Researcher: The target is the FAD assembly factor SdhE from Pseudomonadota.

Target sequence: MVKGEGCEADRLRRLRWRCRRGLLELDLWLARFADNGLETLSDEERGNFEALLEEADADLLAWLEGRMPAPEDHAHMLGLIRTVG

Starting binder: SVVNEAFRFFRENVERLSYDELLKRIYKYLKKNGSPYLFEMVKSRLQSSYKYFIEYKASEAAAAQ

Computed backbone of the complex, before any changes:
């Protein structure tokens, strides 16, 4: 009971840090989402976001910039990142 | 890209260097390999990245109790 909210806050802090990839254009997309949208995700969506962050930086950026079609597994989450912020 | 190398350096060394030391080294790198104007363009993003890092470290310390 006492640790439930603390664990979620810690998970969000880890995710915000994971959003700083060290690539300027990508960091602009992800930092805006981390500030404005990350807290609104359901538990399922948060898991999908964590899986998305396992992808290569070049792929993430190409998908967000619309240079490549998004894979179906990531389409919803990429859509949220593009629209929130 | 000179700017991306600076962000990469920050990310790789934020655990072991102070914020002042990170900024000093990044400034020197950008001045030498680009221009001092590049530092002003990225400074706010380095500051916000460091804020996220500090928040992350605080959550790690709380979880260890």
């Amino acid at each position: 009971m006492v640790k439930g909210e603390g664990c979620e806050a810690d998970r969000l802090r880890r995710l915000r840090w994971r959003c700083r990839r060290g690539l300027l254009e990508l960091d602009l997309w992800l930092a805006r989402f981390a500030d404005n949208g990350l807290e609104t995700l359901s538990d399922e969506e948060r898991g999908n976001f964590e899986a998305l962050l396992e992808e290569a930086d070049a792929d993430l950026l190409a998908w967000l910039e619309g240079r490549m079609p998004a894979p179906e597994d990531h389409a919803h989450m990429l859509g949220l990142i593009r629209t929130v912020g | 890209s000179v700017v991306n190398e600076a962000f990469r350096f920050f990310r790789e060394n934020v655990e072991r260097l102070s914020y002042d030391e990170l900024l000093k080294r990044i400034y020197k790198y950008l001045k030498k390999n680009g221009s001092p104007y590049l530092f002003e363009m990225v400074k706010s993003r380095l500051q916000s990245s460091y804020k996220y890092f500090i928040e992350y470290k605080a959550s790690e310390a709380a979880a260890a109790q």

Modeller: All structures and binding outcomes here are computer predictions, not measurements.

Researcher: Binder Arg45, in helix 3, has no assignable contacts because the starting design can't be placed reliably. Could p.Arg45His cost it any grip on the target?

Modeller: No, the predicted grip tightens. His45 packs against the target's Arg20 and Asp27, hydrogen-bonding to Asp27 and through a backbone group to Arg20. A compact, largely neutral ring probably sits beside Arg20 more easily than another long cation. This mutant becomes the parent.

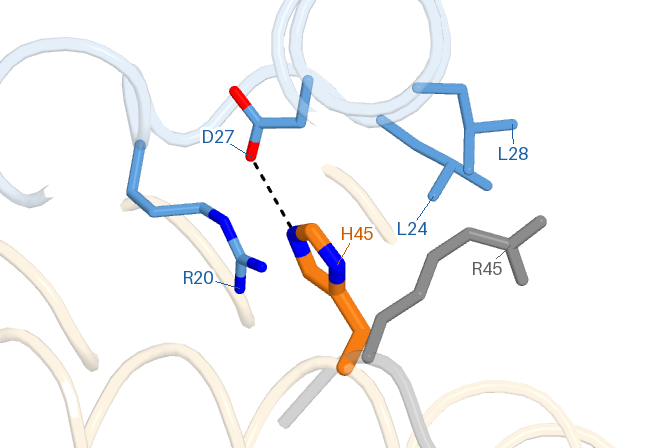
The p.Arg45His site with target Arg20, Leu24, Asp27 and Leu28, showing the old side chain in gray, the new in orange and target residues in blue. Only one of the repeated predictions is pictured each time, with dashes for its possible hydrogen bonds; the discussion ignores those that don't recur across predictions.

Researcher: Binder Glu55, also in helix 3, lies against target Arg13. Any binding benefit from p.Glu55Trp?

Modeller: None; it's a large predicted liability, and no reliable pose remains. A bulky indole may fit poorly where a flexible polar side chain meets the arginine.

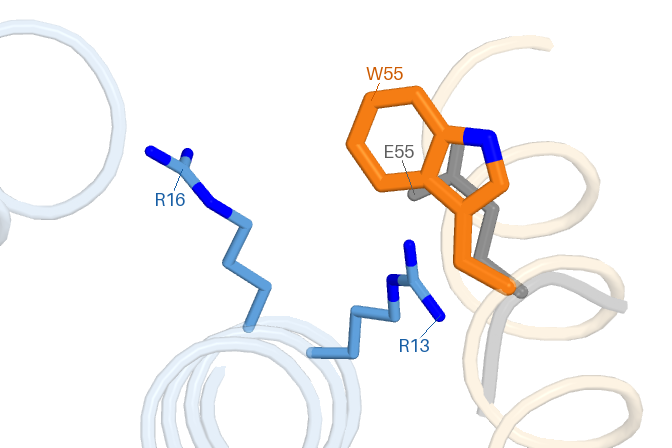
The p.Glu55Trp site with target Arg13 and Arg16.

Researcher: Next door, Tyr56 packs against the target's Arg14 and Trp17. Is p.Tyr56Met something I'd regret ordering?

Modeller: Probably; predicted binding gets worse. Methionine reaches both residues, but binder Arg11 loses contact with Trp17. Tyrosine's flat ring may support that cluster better than a flexible chain.

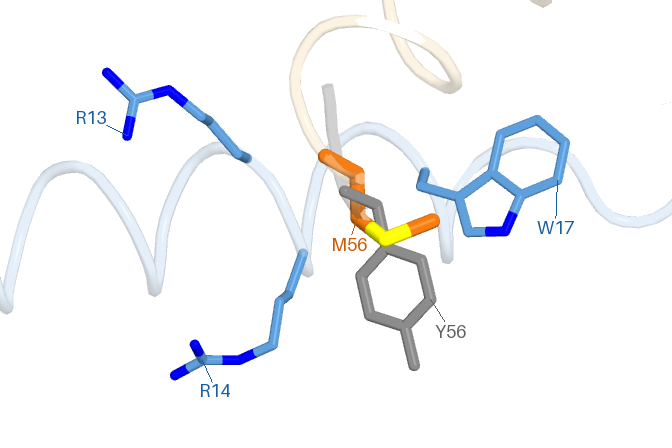
The p.Tyr56Met site with target Arg13, Arg14 and Trp17.

Researcher: Phe53, on the same helix, also rests on target Trp17. Gain, loss or no change from p.Phe53Ile?

Modeller: A large predicted loss, with no dependable placement. Isoleucine is hydrophobic too, but its branch next to the backbone may give it an awkward shape for meeting the tryptophan.

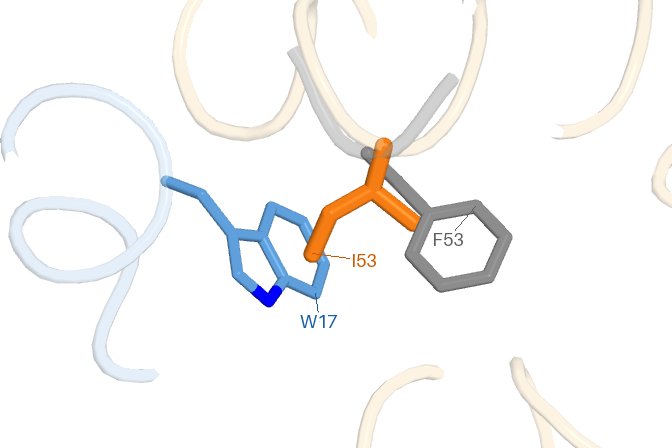
The p.Phe53Ile mutant overlaid on the parent's pose, with target Trp17.

Researcher: Binder His45 engages target Arg20 and Asp27, while binder Ser49 packs against and hydrogen-bonds to Arg20. If p.His45Arg/p.Ser49Met were built, would it beat the parent?

Modeller: Probably not; it's predicted to fall short, and its pose is uncertain. I suspect the return to Arg45, given the starting design's behavior, but this mutant doesn't separate the substitutions.

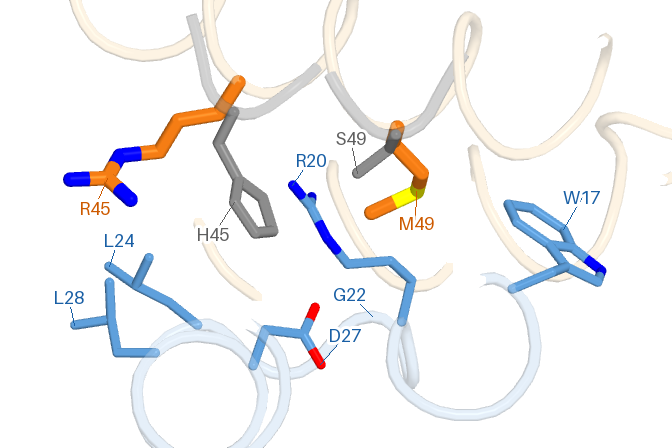
The p.His45Arg/p.Ser49Met sites with target Trp17, Arg20, Gly22, Leu24, Asp27 and Leu28.

Researcher: In binder helix 1, Phe7 covers Gly22 and Leu24, where a target loop enters a helix. Could p.Phe7Trp weaken the hold?

Modeller: Yes, the modelled grip loosens, and the binder no longer docks convincingly. Space so close to the target's backbone may be too limited for tryptophan.

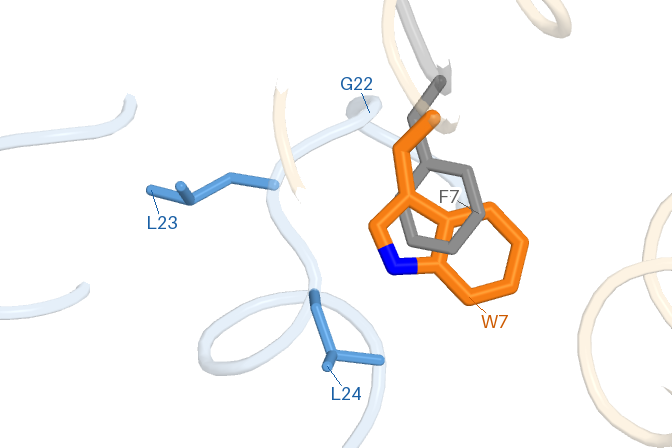
The p.Phe7Trp site with target Gly22, Leu23 and Leu24.

Researcher: Back in helix 3, Tyr52 packs against target Arg16, Trp17 and Arg20 and hydrogen-bonds to Asp35. Any benefit from p.Tyr52Asp?

Modeller: Yes, a predicted benefit. Asp52 forms a salt bridge with Arg20. Binder His45 gives up Arg20 and picks up target Leu24, and binder Ser49 loses its hydrogen bond to Arg20. Pairing charges on this arginine-rich surface apparently outweighs the lost contacts. This is the new parent.

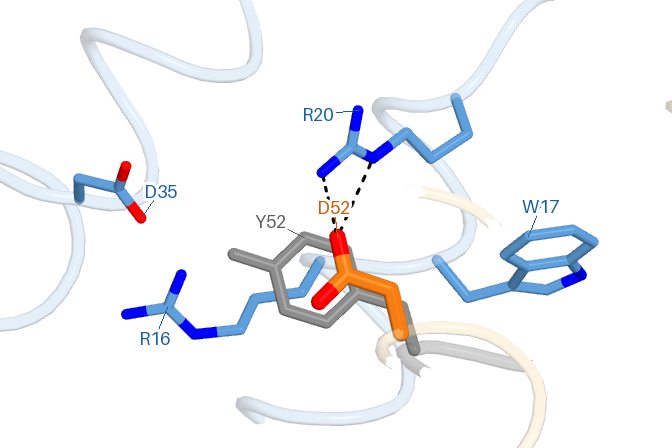
The p.Tyr52Asp site with target Arg16, Trp17, Arg20 and Asp35.

Researcher: Binder Arg11, in helix 1, hydrogen-bonds to the backbone of target Arg20 and, like Phe53, packs against Trp17. Would I regret ordering p.Arg11His/p.Phe53Arg?

Modeller: Probably; predicted binding gets much worse, with no trustworthy pose. Both substitutions disturb partners of Trp17, and Arg53 brings positive charge toward an already positive surface. Either could be responsible.

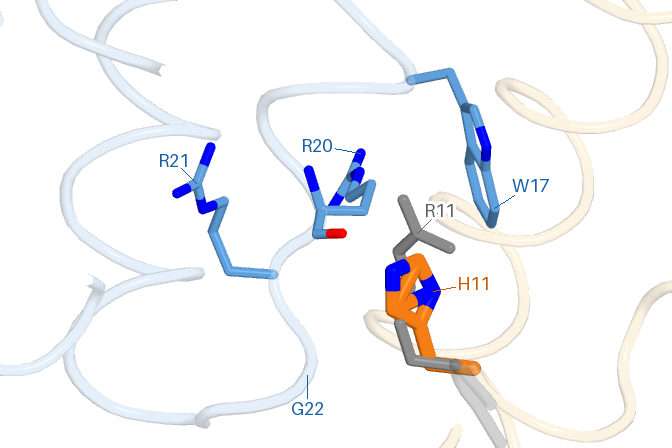
The p.Arg11His site with target Trp17, Arg20, Arg21 and Gly22.

Researcher: Val14, in a binder loop, touches target Trp17 along with Phe53. Gain, loss or no change from p.Val14Ile/p.Phe53His?

Modeller: A predicted loss. Both new residues still meet Trp17, but binder His45 loses target Leu24. Histidine's polarity may suit the tryptophan less well, though I can't exclude an effect of Ile14.

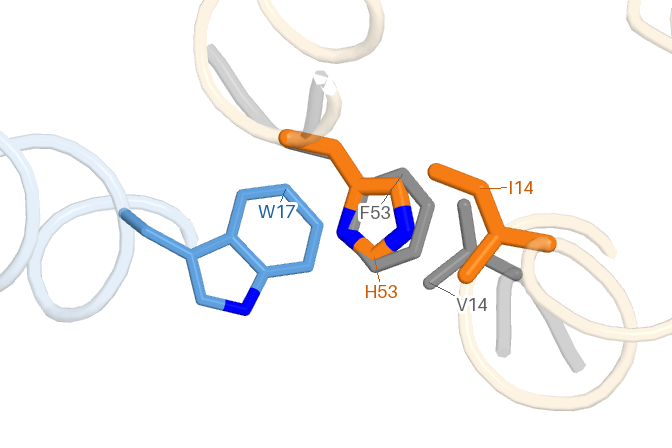
The p.Val14Ile/p.Phe53His sites with target Trp17.

Researcher: Would p.Phe53Met alone, replacing that ring against target Trp17, outbind the parent?

Modeller: Probably not; it's expected to fall short. Met53 keeps the contact, while binder His45 again loses target Leu24. Hydrophobicity alone seems insufficient, perhaps because a flexible, unbranched chain supports Trp17 less firmly.

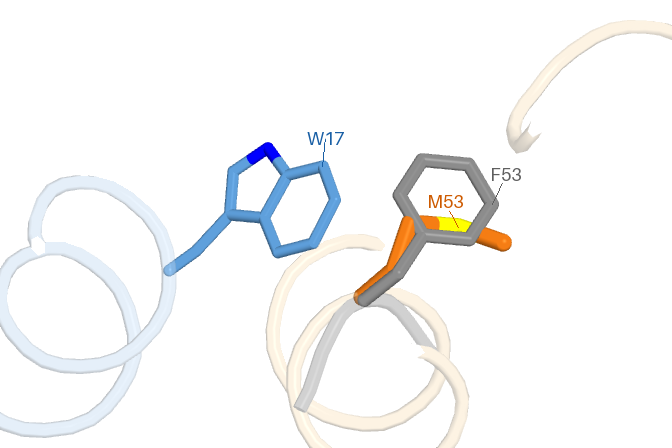
The p.Phe53Met site with target Trp17.

Researcher: Binder Ser49 rests against target Arg20, and Glu55 against Arg13. Could p.Ser49Phe/p.Glu55Gln cost some grip?

Modeller: No, the predicted grip stays about as before. Phe49 spreads over target Trp17, Arg20 and Gly22, and Gln55 packs against and hydrogen-bonds to Arg13. Binder Ser48 and Asp52 also gain contacts with Arg20. The added contacts bring no net advantage, though the substitutions could offset each other. The parent stays.

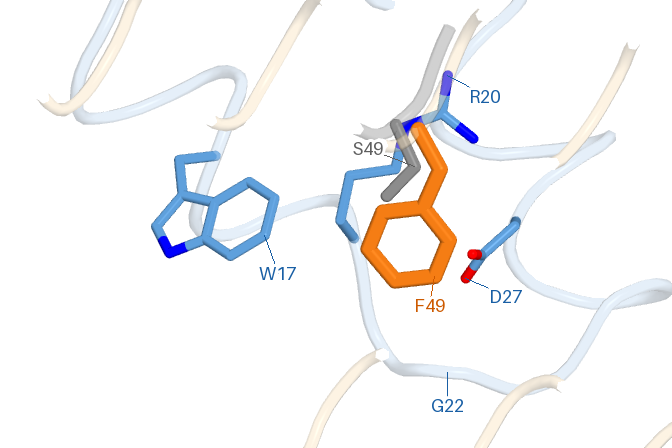
The p.Ser49Phe site with target Trp17, Arg20, Gly22 and Asp27.

Researcher: Returning to binder Phe53 on target Trp17, any benefit from p.Phe53Leu?

Modeller: No real benefit or harm is predicted. Leu53 keeps the packing, so an aromatic ring seems dispensable. Leucine branches at the same carbon as phenylalanine and may mimic it better than isoleucine or methionine, although the contacts alone don't explain the difference. Phe53 stays.

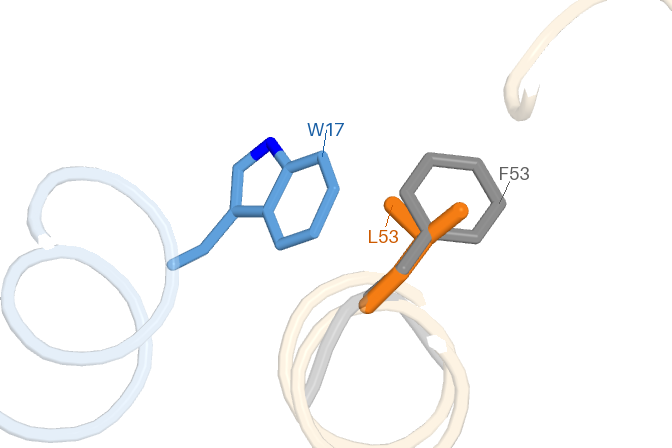
The p.Phe53Leu site with target Trp17.

Researcher: Binder Ser49 touches target Arg20, and Ser59, farther along helix 3, touches Asp10 and Arg13. Would I regret p.Ser49Met/p.Ser59Ala?

Modeller: No, it improves predicted binding. Both positions keep their partners, while binder Asp52 gains packing against target Arg16 and Glu55 forms a salt bridge with Arg13. Methionine may cover Arg20's hydrocarbon stem better, and alanine may steady the helix, but I can't apportion the credit. Both carry forward. That also strengthens the suspicion against Arg45 in the earlier pair containing Met49.

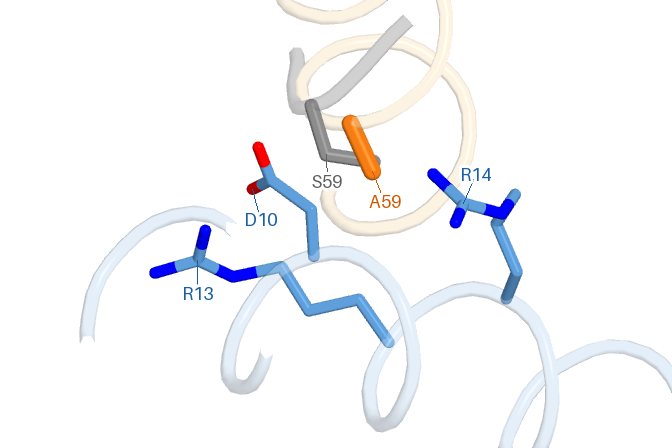
The p.Ser59Ala site with target Asp10, Arg13 and Arg14.

Researcher: Binder Arg11 still packs against target Trp17 and hydrogen-bonds to Arg20's backbone. Gain, loss or no change from p.Arg11Leu?

Modeller: Essentially no predicted change. Leu11 gives up the hydrogen bond but packs against Trp17, Arg20 and Arg21. Nonpolar contact may compensate, so positive charge seems unnecessary here. The parent keeps Arg11.

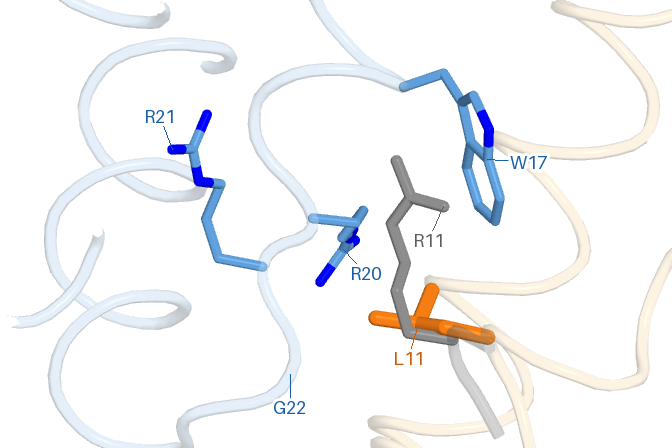
The p.Arg11Leu site with target Trp17, Arg20, Arg21 and Gly22.

Researcher: Arg8, in binder helix 1, only grazes target Gly22, while Tyr56 lies against Arg14 and Trp17. Would p.Arg8Lys/p.Tyr56Arg beat the parent?

Modeller: Probably not; it's predicted to fall far short, without a credible pose. Arg56 is the likelier cause, replacing a ring with positive charge beside the target's arginines, but it isn't isolated from Lys8.

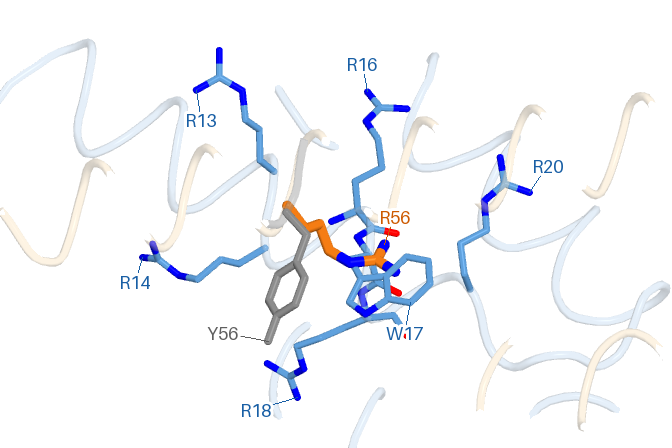
The p.Tyr56Arg site with the mutant overlaid on the parent's pose, showing target Arg13, Arg14, Arg16, Trp17, Arg18 and Arg20.

Researcher: Could p.Arg8Ala, shortening that side chain beside target Gly22, loosen the grip?

Modeller: No, the modelled grip is much the same. Ala8 makes a backbone-to-backbone hydrogen bond with Gly22, which needs no particular side chain. Binder Arg11 gains contact with Gly22, and Asp52 loses target Arg16. The long side chain seems to contribute little here, and the parent is unchanged.

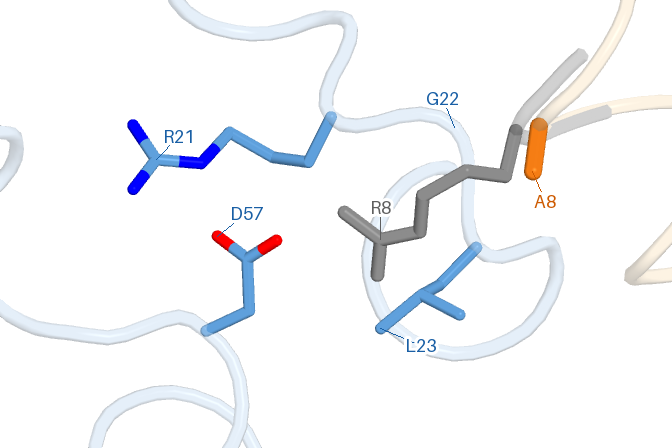
The p.Arg8Ala site with target Arg21, Gly22, Leu23 and Asp57.

Researcher: Binder Phe7 still covers target Gly22 and Leu24. Any benefit from p.Phe7Leu?

Modeller: Yes, a predicted benefit. Leu7 keeps both contacts, and binder His45 regains a hydrogen bond to target Asp27. Together with the tryptophan result, this suggests that a smaller hydrophobe lets the binder settle better. Leu7 is kept.

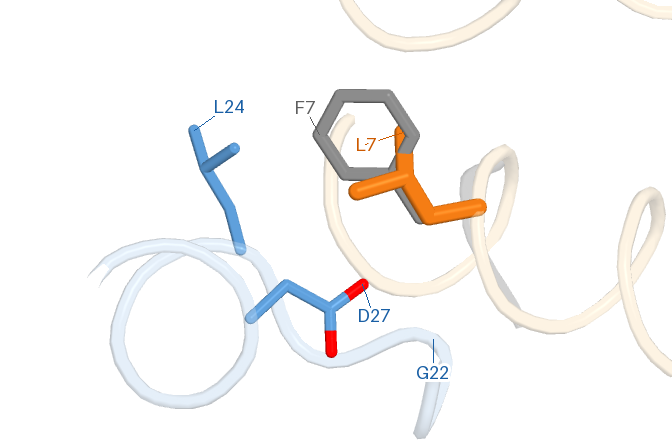
The p.Phe7Leu site with target Gly22, Leu24 and Asp27.

Researcher: Which design comes out best overall?

Modeller: That one, carrying p.Phe7Leu/p.Arg45His/p.Ser49Met/p.Tyr52Asp/p.Ser59Ala. It has a well-defined modelled interface and is predicted to bind far better than the starting design.

Final sequence: SVVNEALRFFRENVERLSYDELLKRIYKYLKKNGSPYLFEMVKSHLQSMYKDFIEYKAAEAAAAQ

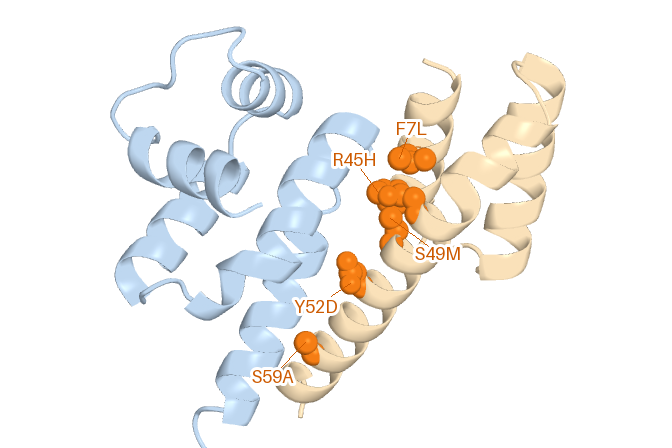
The whole final complex, with the target pale blue, the binder pale orange and side chains that differ from the start as orange spheres.

Researcher: What does this target want from a binder?

Modeller: The predictions favor close packing around target Trp17, supplied by binder positions 11, 14, 53 and 56. That means arginine or leucine at 11, the original valine at 14, phenylalanine or leucine at 53, and tyrosine at 56.

For the target's arginines, they favor Asp52 paired with Arg20, and a polar residue such as Glu55 facing Arg13. Met49 and Ala59 help as a pair, and binder Ser48 adds a hydrogen bond to Arg20.

Around target Gly22 to Asp27, they favor compact residues, with Leu7 against Gly22 and Leu24, and His45 against Leu24 and Asp27. In the final model, binder Asn4 also contacts target Leu23, Leu24 and Glu25. Binder Arg8 reaches target Asp57 and the backbone of Arg21, though alanine is tolerated there in the preceding parent.

They disfavor tryptophan at 7 or 55, arginine at 45, isoleucine or methionine at 53, and methionine at 56. Histidine or arginine at 53 and arginine at 56 also look risky, although that evidence comes only from double mutants.